Mutating a nanobody against an SseB N-terminal domain protein

The target is an SseB protein N-terminal domain-containing protein from Micromonosporaceae. The site addressed here combines a largely hydrophobic helical surface, an exposed strand and a neighboring loop.

Target sequence: MESLTDGLPAGEAVLLVDPEWESDEEGAEPPIEAVVGVWPVGPDGTTGRFRSNPEYFPHFEESPSDPVDAMLRLALDGDTEMARLRTVLCDSTFALAMNGDGNPLVDRSPDDVLCVIVATSAPHRARVAAPDWRLTDLDQLLAVTAAEGYDALVNPGGPAPARLTVDFLRETAGGAGQDLPGPQRAVGRDGR

Starting nanobody sequence: QVQLVESGGGLVQAGGSLRLSCAASGFTSGIYAMAWFRRAPGKEREFVAYIRWSDGSTEYTDSVKGRFTISRDHAKNTVSLQMNSLRPEDTAVYYCAKIGEPGGIYLFYWGQGTRVTVSA

Here is the predicted structure of the unmutated complex.
């Protein structure tokens, strides 16, 4: 916990907590292994750059494997702010499925849109039949989607699959994941 | 608890009708669209019908146009699929899907499915 908040004012961070973790009593602080990462919060309430927690461990069967997986599950339930999701994406690595000849694997989303396929962790890769994978950051993923004219389908077959449009990726990579737009209220106390 | 609950499946004679319903509950996020998919025995899941939640615009796969009608009820967060002039090839498990769209991403949730059997 301390290394995640180094250089932050005391009490000015929001924790991303494993959605499957349940406290025994209200207000209980989550164990470090249940913390997926943190956001610093500026004096005006703006969300800063996400910091992932390398000590995070998915303790429960349905625990998210990584910060993107966690954020998509929260988004599915309506429990996240888009600015926070964007900061997590900016700090993430994506495994891009490849078809074995140096080209990305393309498949249809559940809403019938052609997409390149990405996975955020080994369990998510395991659900995709692909002969090869290439690690990308967000800028590299944007370059692929823009060049191909396809959206990105994240974690297909998982509990919270998502289609990310090229425009969304462009906005997120272009700095729209900074602290600029909208009211960015923390959803309560740290660890909740 | 987030849930999509399908109902209305069953056994019907060719030329008959069925009405499927799907109710979305437990979601705090809005609905961008709802859709029906189906999986026939031995086949992959295929798109059937789609309705945009905001304006009611619809889309259908060619094989059901003129026979199936998708509709929505905003008050109950329910989508329905009226299936008329049913044929044996319409036999499948029918799945409801919710599509949410917070800010340029599309999130997908699936129901458990309801079985439709059309006898010759």
């Amino acid at each position: 916990m301390e290394s995640l908040t180094d250089g932050l004012p005391a009490g000015e961070a929001v924790l991303l907590v494993d959605p499957e973790w349940e406290s025994d009593e209200e207000g209980a602080e989550p164990p470090i292994e249940a913390v997926v990462g943190v956001w610093p919060v500026g004096p005006d309430g703006t969300t800063g750059r996400f910091r992932s927690n390398p000590e995070y461990f998915p303790h429960f069967e349905e625990s998210p494997s990584d910060p993107v997986d966690a954020m998509l599950r929260l988004a599915l339930d309506g429990d996240t702010e888009m600015a926070r999701l964007r900061t997590v994406l900016c700090d993430s690595t994506f495994a891009l499925a490849m078809n074995g000849d140096g080209n990305p694997l393309v498949d249809r989303s559940p809403d019938d849109v052609l997409c390149v396929i990405v996975a955020t962790s080994a369990p998510h890769r395991a659900r995709v039949a692909a002969p090869d994978w290439r690690l990308t950051d967000l800028d590299q993923l944007l370059a692929v989607t823009a060049a191909e004219g396809y959206d990105a389908l994240v974690n297909p077959g998982g509990p919270a699959p998502a289609r990310l449009t090229v425009d969304f990726l462009r906005e997120t990579a272009g700095g729209a994941g900074q602290d600029l737009p909208g009211p960015q209220r923390a959803v309560g106390r740290d660890g909740r | 608890q987030v849930q999509l609950v399908e109902s209305g499946g069953g056994l019907v004679q060719a030329g008959g009708s069925l009405r499927l319903s799907c109710a979305a509950s437990g979601f705090t996020s809005g609905i961008y669209a709802m859709a029906w998919f189906r999986r026939a025995p031995g086949k992959e899941r295929e798109f059937v019908a789609y309705i945009r939640w905001s304006d009611g615009s619809t889309e259908y796969t060619d094989s059901v146009k003129g026979r199936f009608t998708i509709s929505r009820d905003h008050a109950k967060n329910t989508v329905s699929l009226q299936m008329n002039s049913l044929r044996p090839e319409d036999t499948a498990v029918y799945y409801c899907a919710k599509i949410g769209e917070p800010g340029g991403i599309y999130l997908f949730y699936w129901g458990q499915g309801t079985r439709v059997t059309v006898s010759a």

The nanobody engages mainly through CDR3. Its G104 and Y106 hydrogen-bond to the target strand at T165 and R163, while its I105 and L107 reach helical residues including M82 and L76. Its F108 lies against the target loop at P110 and D111. All structures and binding changes here are computed, not measured: a model predicts each interface and then rates it. Each round mutates the parent sequence, meaning the best design so far.

1. Y106W replaces a CDR3 tyrosine that lies against target R163 and T165 and pairs its backbone with that of R163. The result is a large predicted loss, and the parent stays. The mutant cannot be placed reliably on the target, so its contacts are unknown. Perhaps the larger indole does not fit beside the paired backbones.

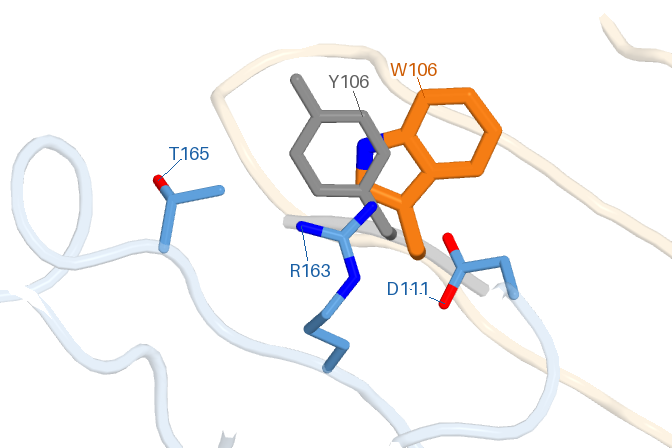
Y106W, with the old side chain in gray, the new one in orange, and target D111, R163 and T165 in blue. Throughout, dashed lines are the polar contacts of just the one model drawn; the text follows the consensus of the predictions, so the two can differ.

2. T28V/F108L/Y109W changes a CDR1 threonine that hydrogen-bonds to the target D77 backbone, a phenylalanine touching target P110, D111 and P161 through R163, and a tyrosine resting on target L76. The set is predicted to be very harmful and is dropped. No dependable complex emerges. Losing the threonine hydroxyl or the phenyl ring could matter, but the effects cannot be separated.

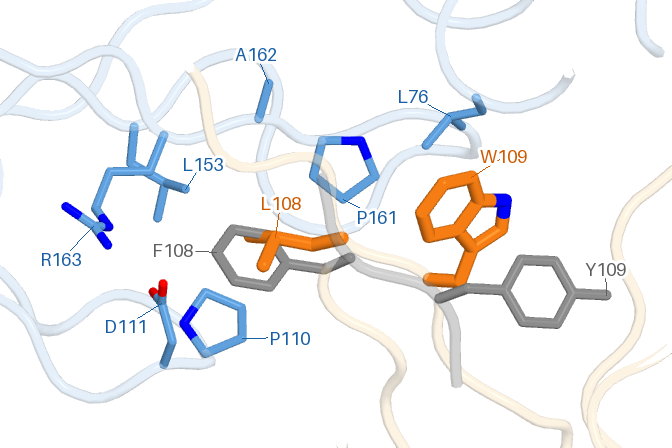
F108L and Y109W with target L76, P110, D111 and R163.

3. S29M alters a CDR1 serine that only grazes target L76, D77 and G78. The modelled interaction gets stronger, and M29 enters the parent sequence. The methionine merely brushes target A75 and L76. Elsewhere, binder Y50 meets target D111 and binder L107 leaves target A162. A nonpolar side chain may suit this helical surface, though such light contacts do not fully explain the gain.

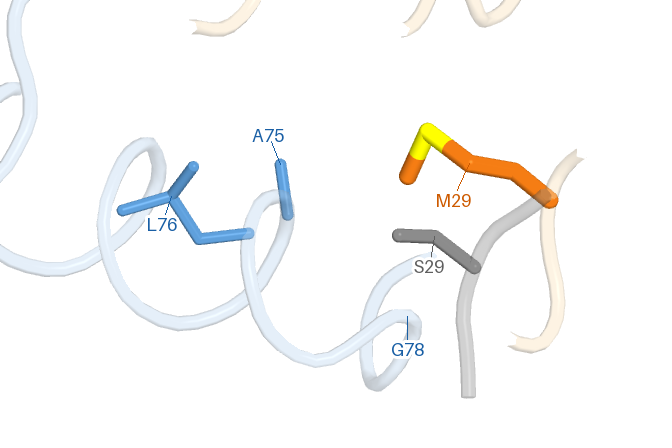
S29M beside target A75, L76 and G78.

4. P102N/L107Y changes a CDR3 proline that skims target M82 and a leucine seated on target A75 and L76. The pair is predicted to improve binding and is carried forward. N102 contacts target M82 and hydrogen-bonds to the A75 backbone. Y107 lies against target L72, L76 and A162 and hydrogen-bonds to the L72 backbone. Binder F108 also gains a backbone bond to target P161. Adding polar anchors while preserving hydrophobic contact probably helps, but neither mutation can be credited alone.

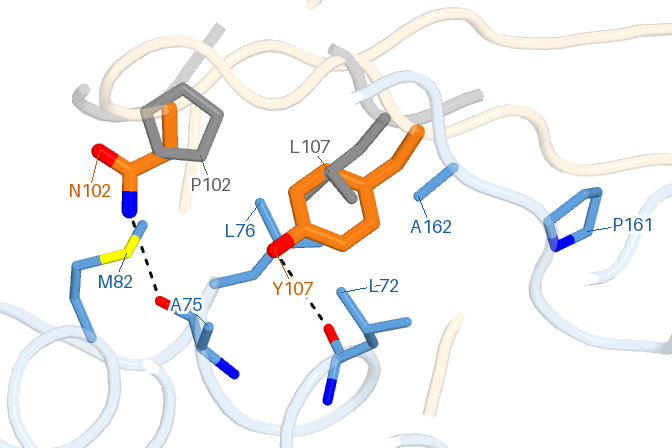
P102N and L107Y with target L72, A75, L76, M82 and A162.

5. Y107H exchanges the tyrosine that bonds to the target L72 backbone and touches L72, L76 and A162. The mutation is predicted to be harmless but no better, so Y107 stays. Histidine keeps all these contacts, and binder M29 picks up target D77. A smaller ring that can donate a hydrogen bond seems able to do the same job.

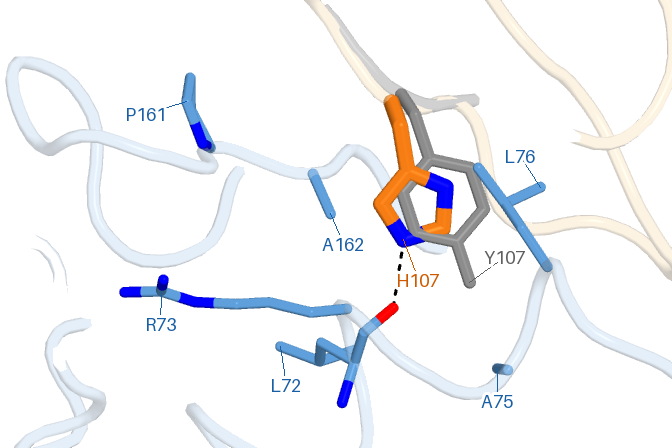
Y107H with target L72, L76 and A162.

6. G103F/I105W enlarges a CDR3 glycine that scarcely meets target R86 and F168, and an isoleucine set against target M82 and F168. Predicted binding is about the same, and the parent is retained. F103 remains peripheral, while W105 adds target L72, A75, L85 and L164. Binder Y109 gains a hydrogen bond to the target L76 backbone, but binder N102 and Y107 lose theirs. The extra hydrophobic contact may be offset by those losses.

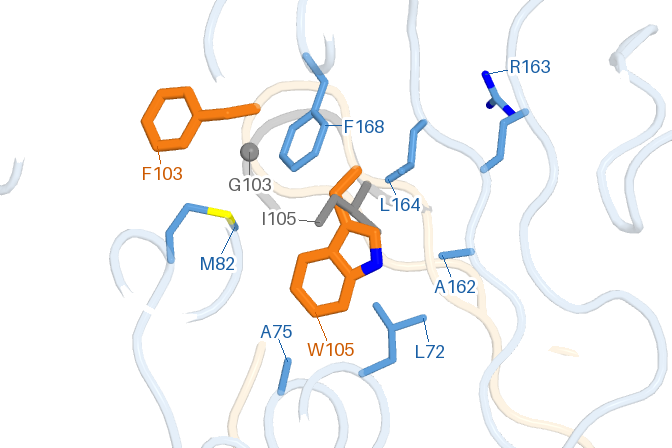
G103F and I105W with target L72, A75, M82, L164 and F168.

7. I105W/Y107M/F108V replaces the isoleucine on target M82 and F168, the tyrosine bonded to target L72, and the phenylalanine spanning the target loop and strand. This combination is predicted to destabilize the complex and is set aside. W105 again makes broad contact, but M107 lacks the hydrogen bond. V108 keeps only target P110 and D111, losing P161 through R163 and the backbone bond. Since W105 is tolerated in round 6, the other two mutations are the likelier causes.

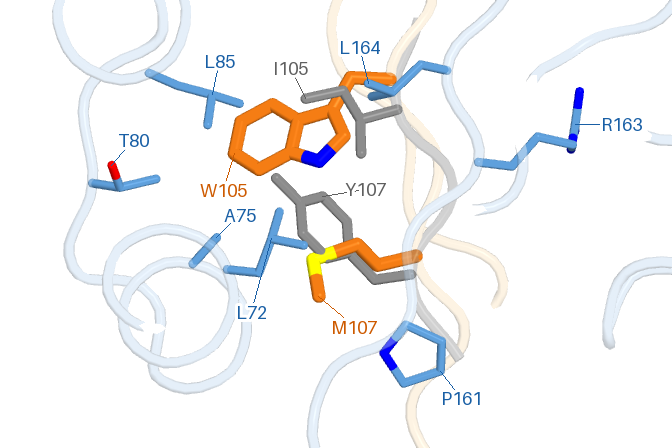
I105W and Y107M with target L72, A75, T80, L85 and L164.

8. M29V/I99N/Y106Q changes the methionine on target L76, a CDR3 isoleucine just reaching target D111, and the tyrosine along target R163 and T165. The modelled interaction gets much weaker, leaving the parent unchanged. There is no trustworthy structure to inspect. Round 1 makes the loss of Y106 a plausible cause, although the other mutations may contribute.

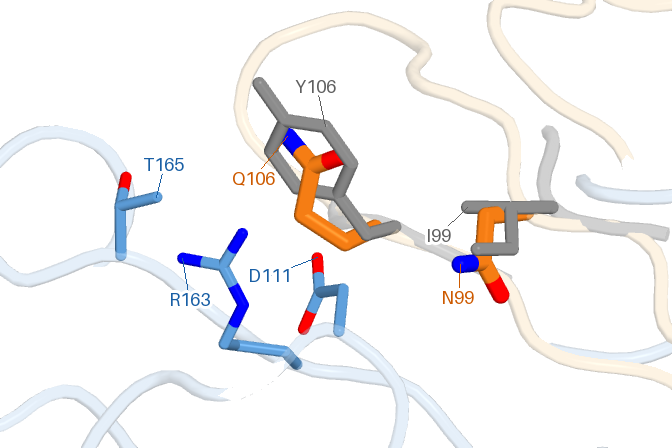
I99N and Y106Q with target D111, R163 and T165.

9. G104M/Y106E/F108Y alters the CDR3 residues whose backbones pair with target T165, R163 and P161, respectively. A large predicted loss follows, and the set is discarded. The model finds no convincing arrangement for the complex. Disturbed backbone pairing is a reasonable guess, but the result does not show that each mutation is harmful individually.

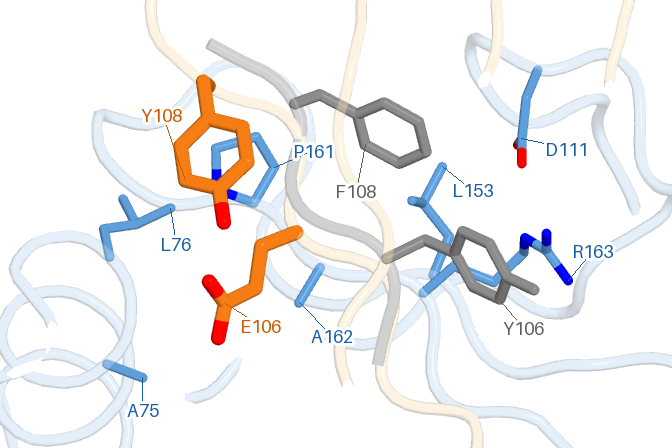
Y106E and F108Y with target D111, L153, P161 and R163.

10. G104F puts a ring on the glycine whose backbone hydrogen-bonds to target T165. It is predicted to impair binding severely, so glycine stays. F104 keeps those bonds and touches target T165, F168 and E171, yet binder N102 and Y107 lose their hydrogen bonds to the target helix. Bulk here may strain CDR3, costing more than the new contacts return.

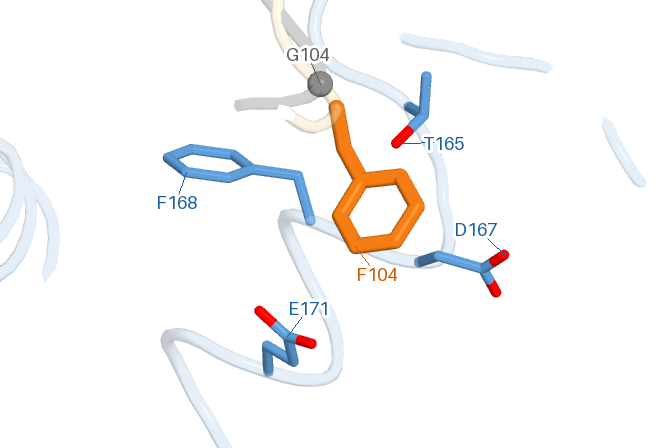
G104F with target T165, F168 and E171.

11. G103W/F108W replaces the glycine at the fringe of target R86 and F168, and the phenylalanine lying between target P110 and R163. The pair is predicted to be harmful and is not kept. W103 meets target M82, while W108 reaches target L153 but loses P161, including the backbone bond. The nanobody shifts, and its M29 and N102 lose their helix contacts. One or both indoles may be too large for the parent's arrangement.

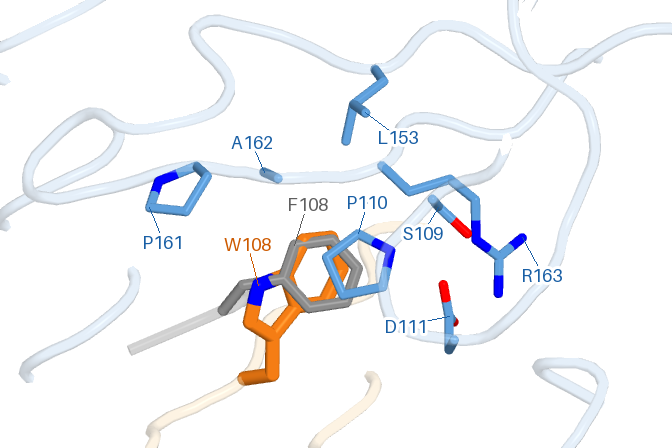
F108W with target P110, D111, L153, P161 and R163.

12. G104Y/Y107V/Y109I changes the glycine paired with target T165, the tyrosine bonded to target L72, and the tyrosine resting on target L76. The outcome is a predicted loss, and the parent stands. The nanobody settles differently: Y104 keeps its backbone bonds and touches target F168, V107 contacts only target A160, and I109 grazes target P159. Binder N102 also loses its hydrogen bond. Withdrawal from the helix likely contributes.

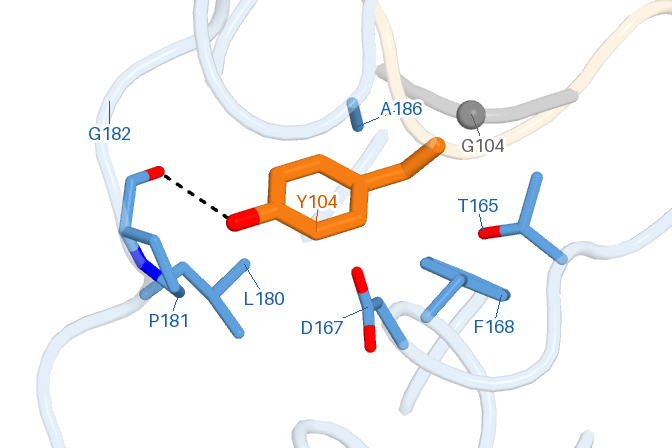
G104Y with target T165, D167 and F168.

13. M29I/N102L/Y106Q swaps the methionine on target L76, the asparagine bonded to target A75, and the tyrosine on target R163 and T165. The mutations are predicted to destabilize the complex greatly and are dropped. The geometry is too uncertain to assign contacts. Every variant lacking Y106 fares similarly, which points to that position without isolating it here.

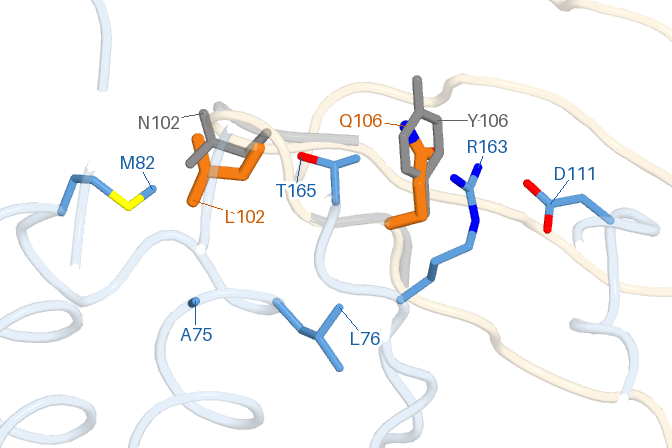
N102L and Y106Q with target A75, M82, R163 and T165.

14. S54D/G100V/F108Y changes a CDR2 serine and a CDR3 glycine, neither in consistent contact with the target, plus the phenylalanine on target P110, D111 and P161 through R163. The result is a predicted gain, and all three join the parent sequence. Y108 keeps the old contacts, adds target L153, and hydrogen-bonds to target D111 and R163. V100 brushes target L76, and D54 stays unengaged. Binder I99 now rests on target D111, while binder N102 trades target A75 and M82 for L76, which binder Y109 leaves. The new hydroxyl beside charged residues is the most plausible contributor, though F108Y is never tested alone.

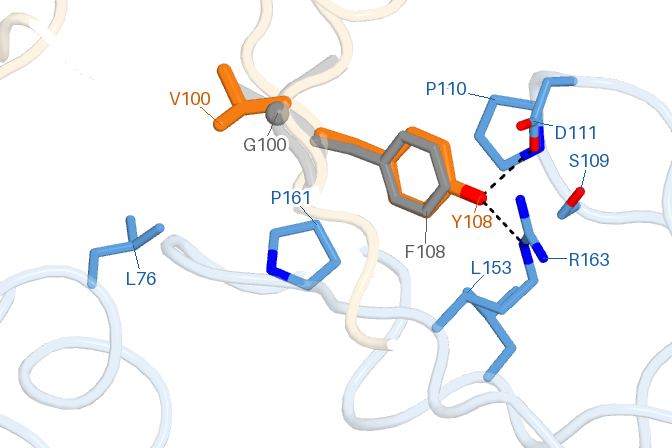
G100V and F108Y with target L76, P110, D111, L153 and R163.

15. G104A/Y107H alters the glycine paired with target T165 and the tyrosine that bonds to target L72 and touches L76 and A162. The modelled interaction is essentially unchanged, and the parent is kept. A104 preserves the backbone bonds and touches target F168. H107 keeps the L72 bond and L76 contact but lacks A162. Binder N102 regains its bond to target A75, and binder Y109 returns to target L76. A methyl group appears small enough for position 104.

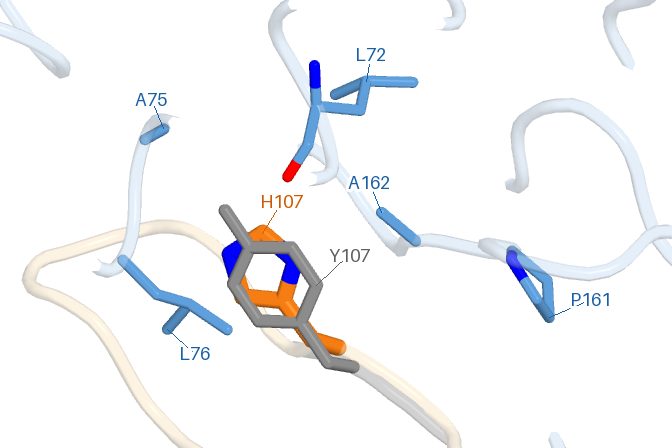
Y107H with target L72, A75, L76 and A162.

The best design comes from round 14 and carries S29M/S54D/G100V/P102N/L107Y/F108Y. It shows a large predicted gain over the start, and its interface is modelled with confidence.

Final nanobody sequence: QVQLVESGGGLVQAGGSLRLSCAASGFTMGIYAMAWFRRAPGKEREFVAYIRWDDGSTEYTDSVKGRFTISRDHAKNTVSLQMNSLRPEDTAVYYCAKIVENGGIYYYYWGQGTRVTVSA

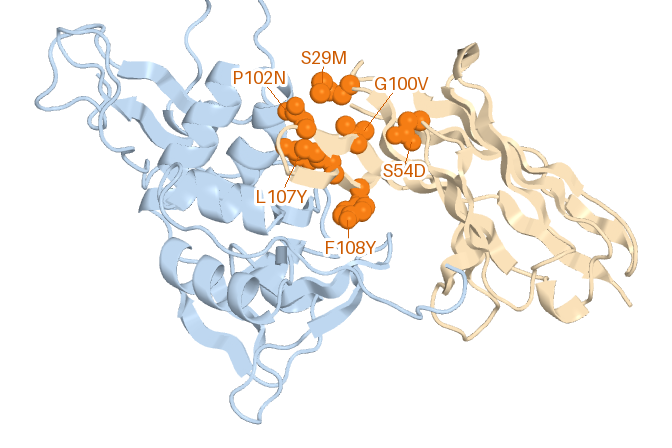
The final complex, with the target in pale blue, the nanobody in pale orange, and side chains that differ from the start as orange spheres.

Against this target, the predictions favor a CDR3 whose backbone pairs with target T165, R163 and P161 through binder positions 104, 106 and 108. They favor glycine or alanine at 104 and tyrosine at 106. At 108, the best design has a tyrosine that combines ring contacts with hydrogen bonds to target D111 and R163, while framework residues F37 and W110 of the binder rest on target P110.

On the helical side, the predictions favor a hydrophobic residue at binder position 105, facing target M82 and F168, and methionine at 29 near target L76. Position 107 suits a ring that can hydrogen-bond to the target L72 backbone, either tyrosine or histidine. The predictions argue against replacing Y106 or adding bulk at 104 and, less firmly because those mutations come in combinations, against aliphatic residues or tryptophan at 108. Larger side chains bring no predicted benefit here when their extra contacts displace the hydrogen bonds to the helix without enough in return.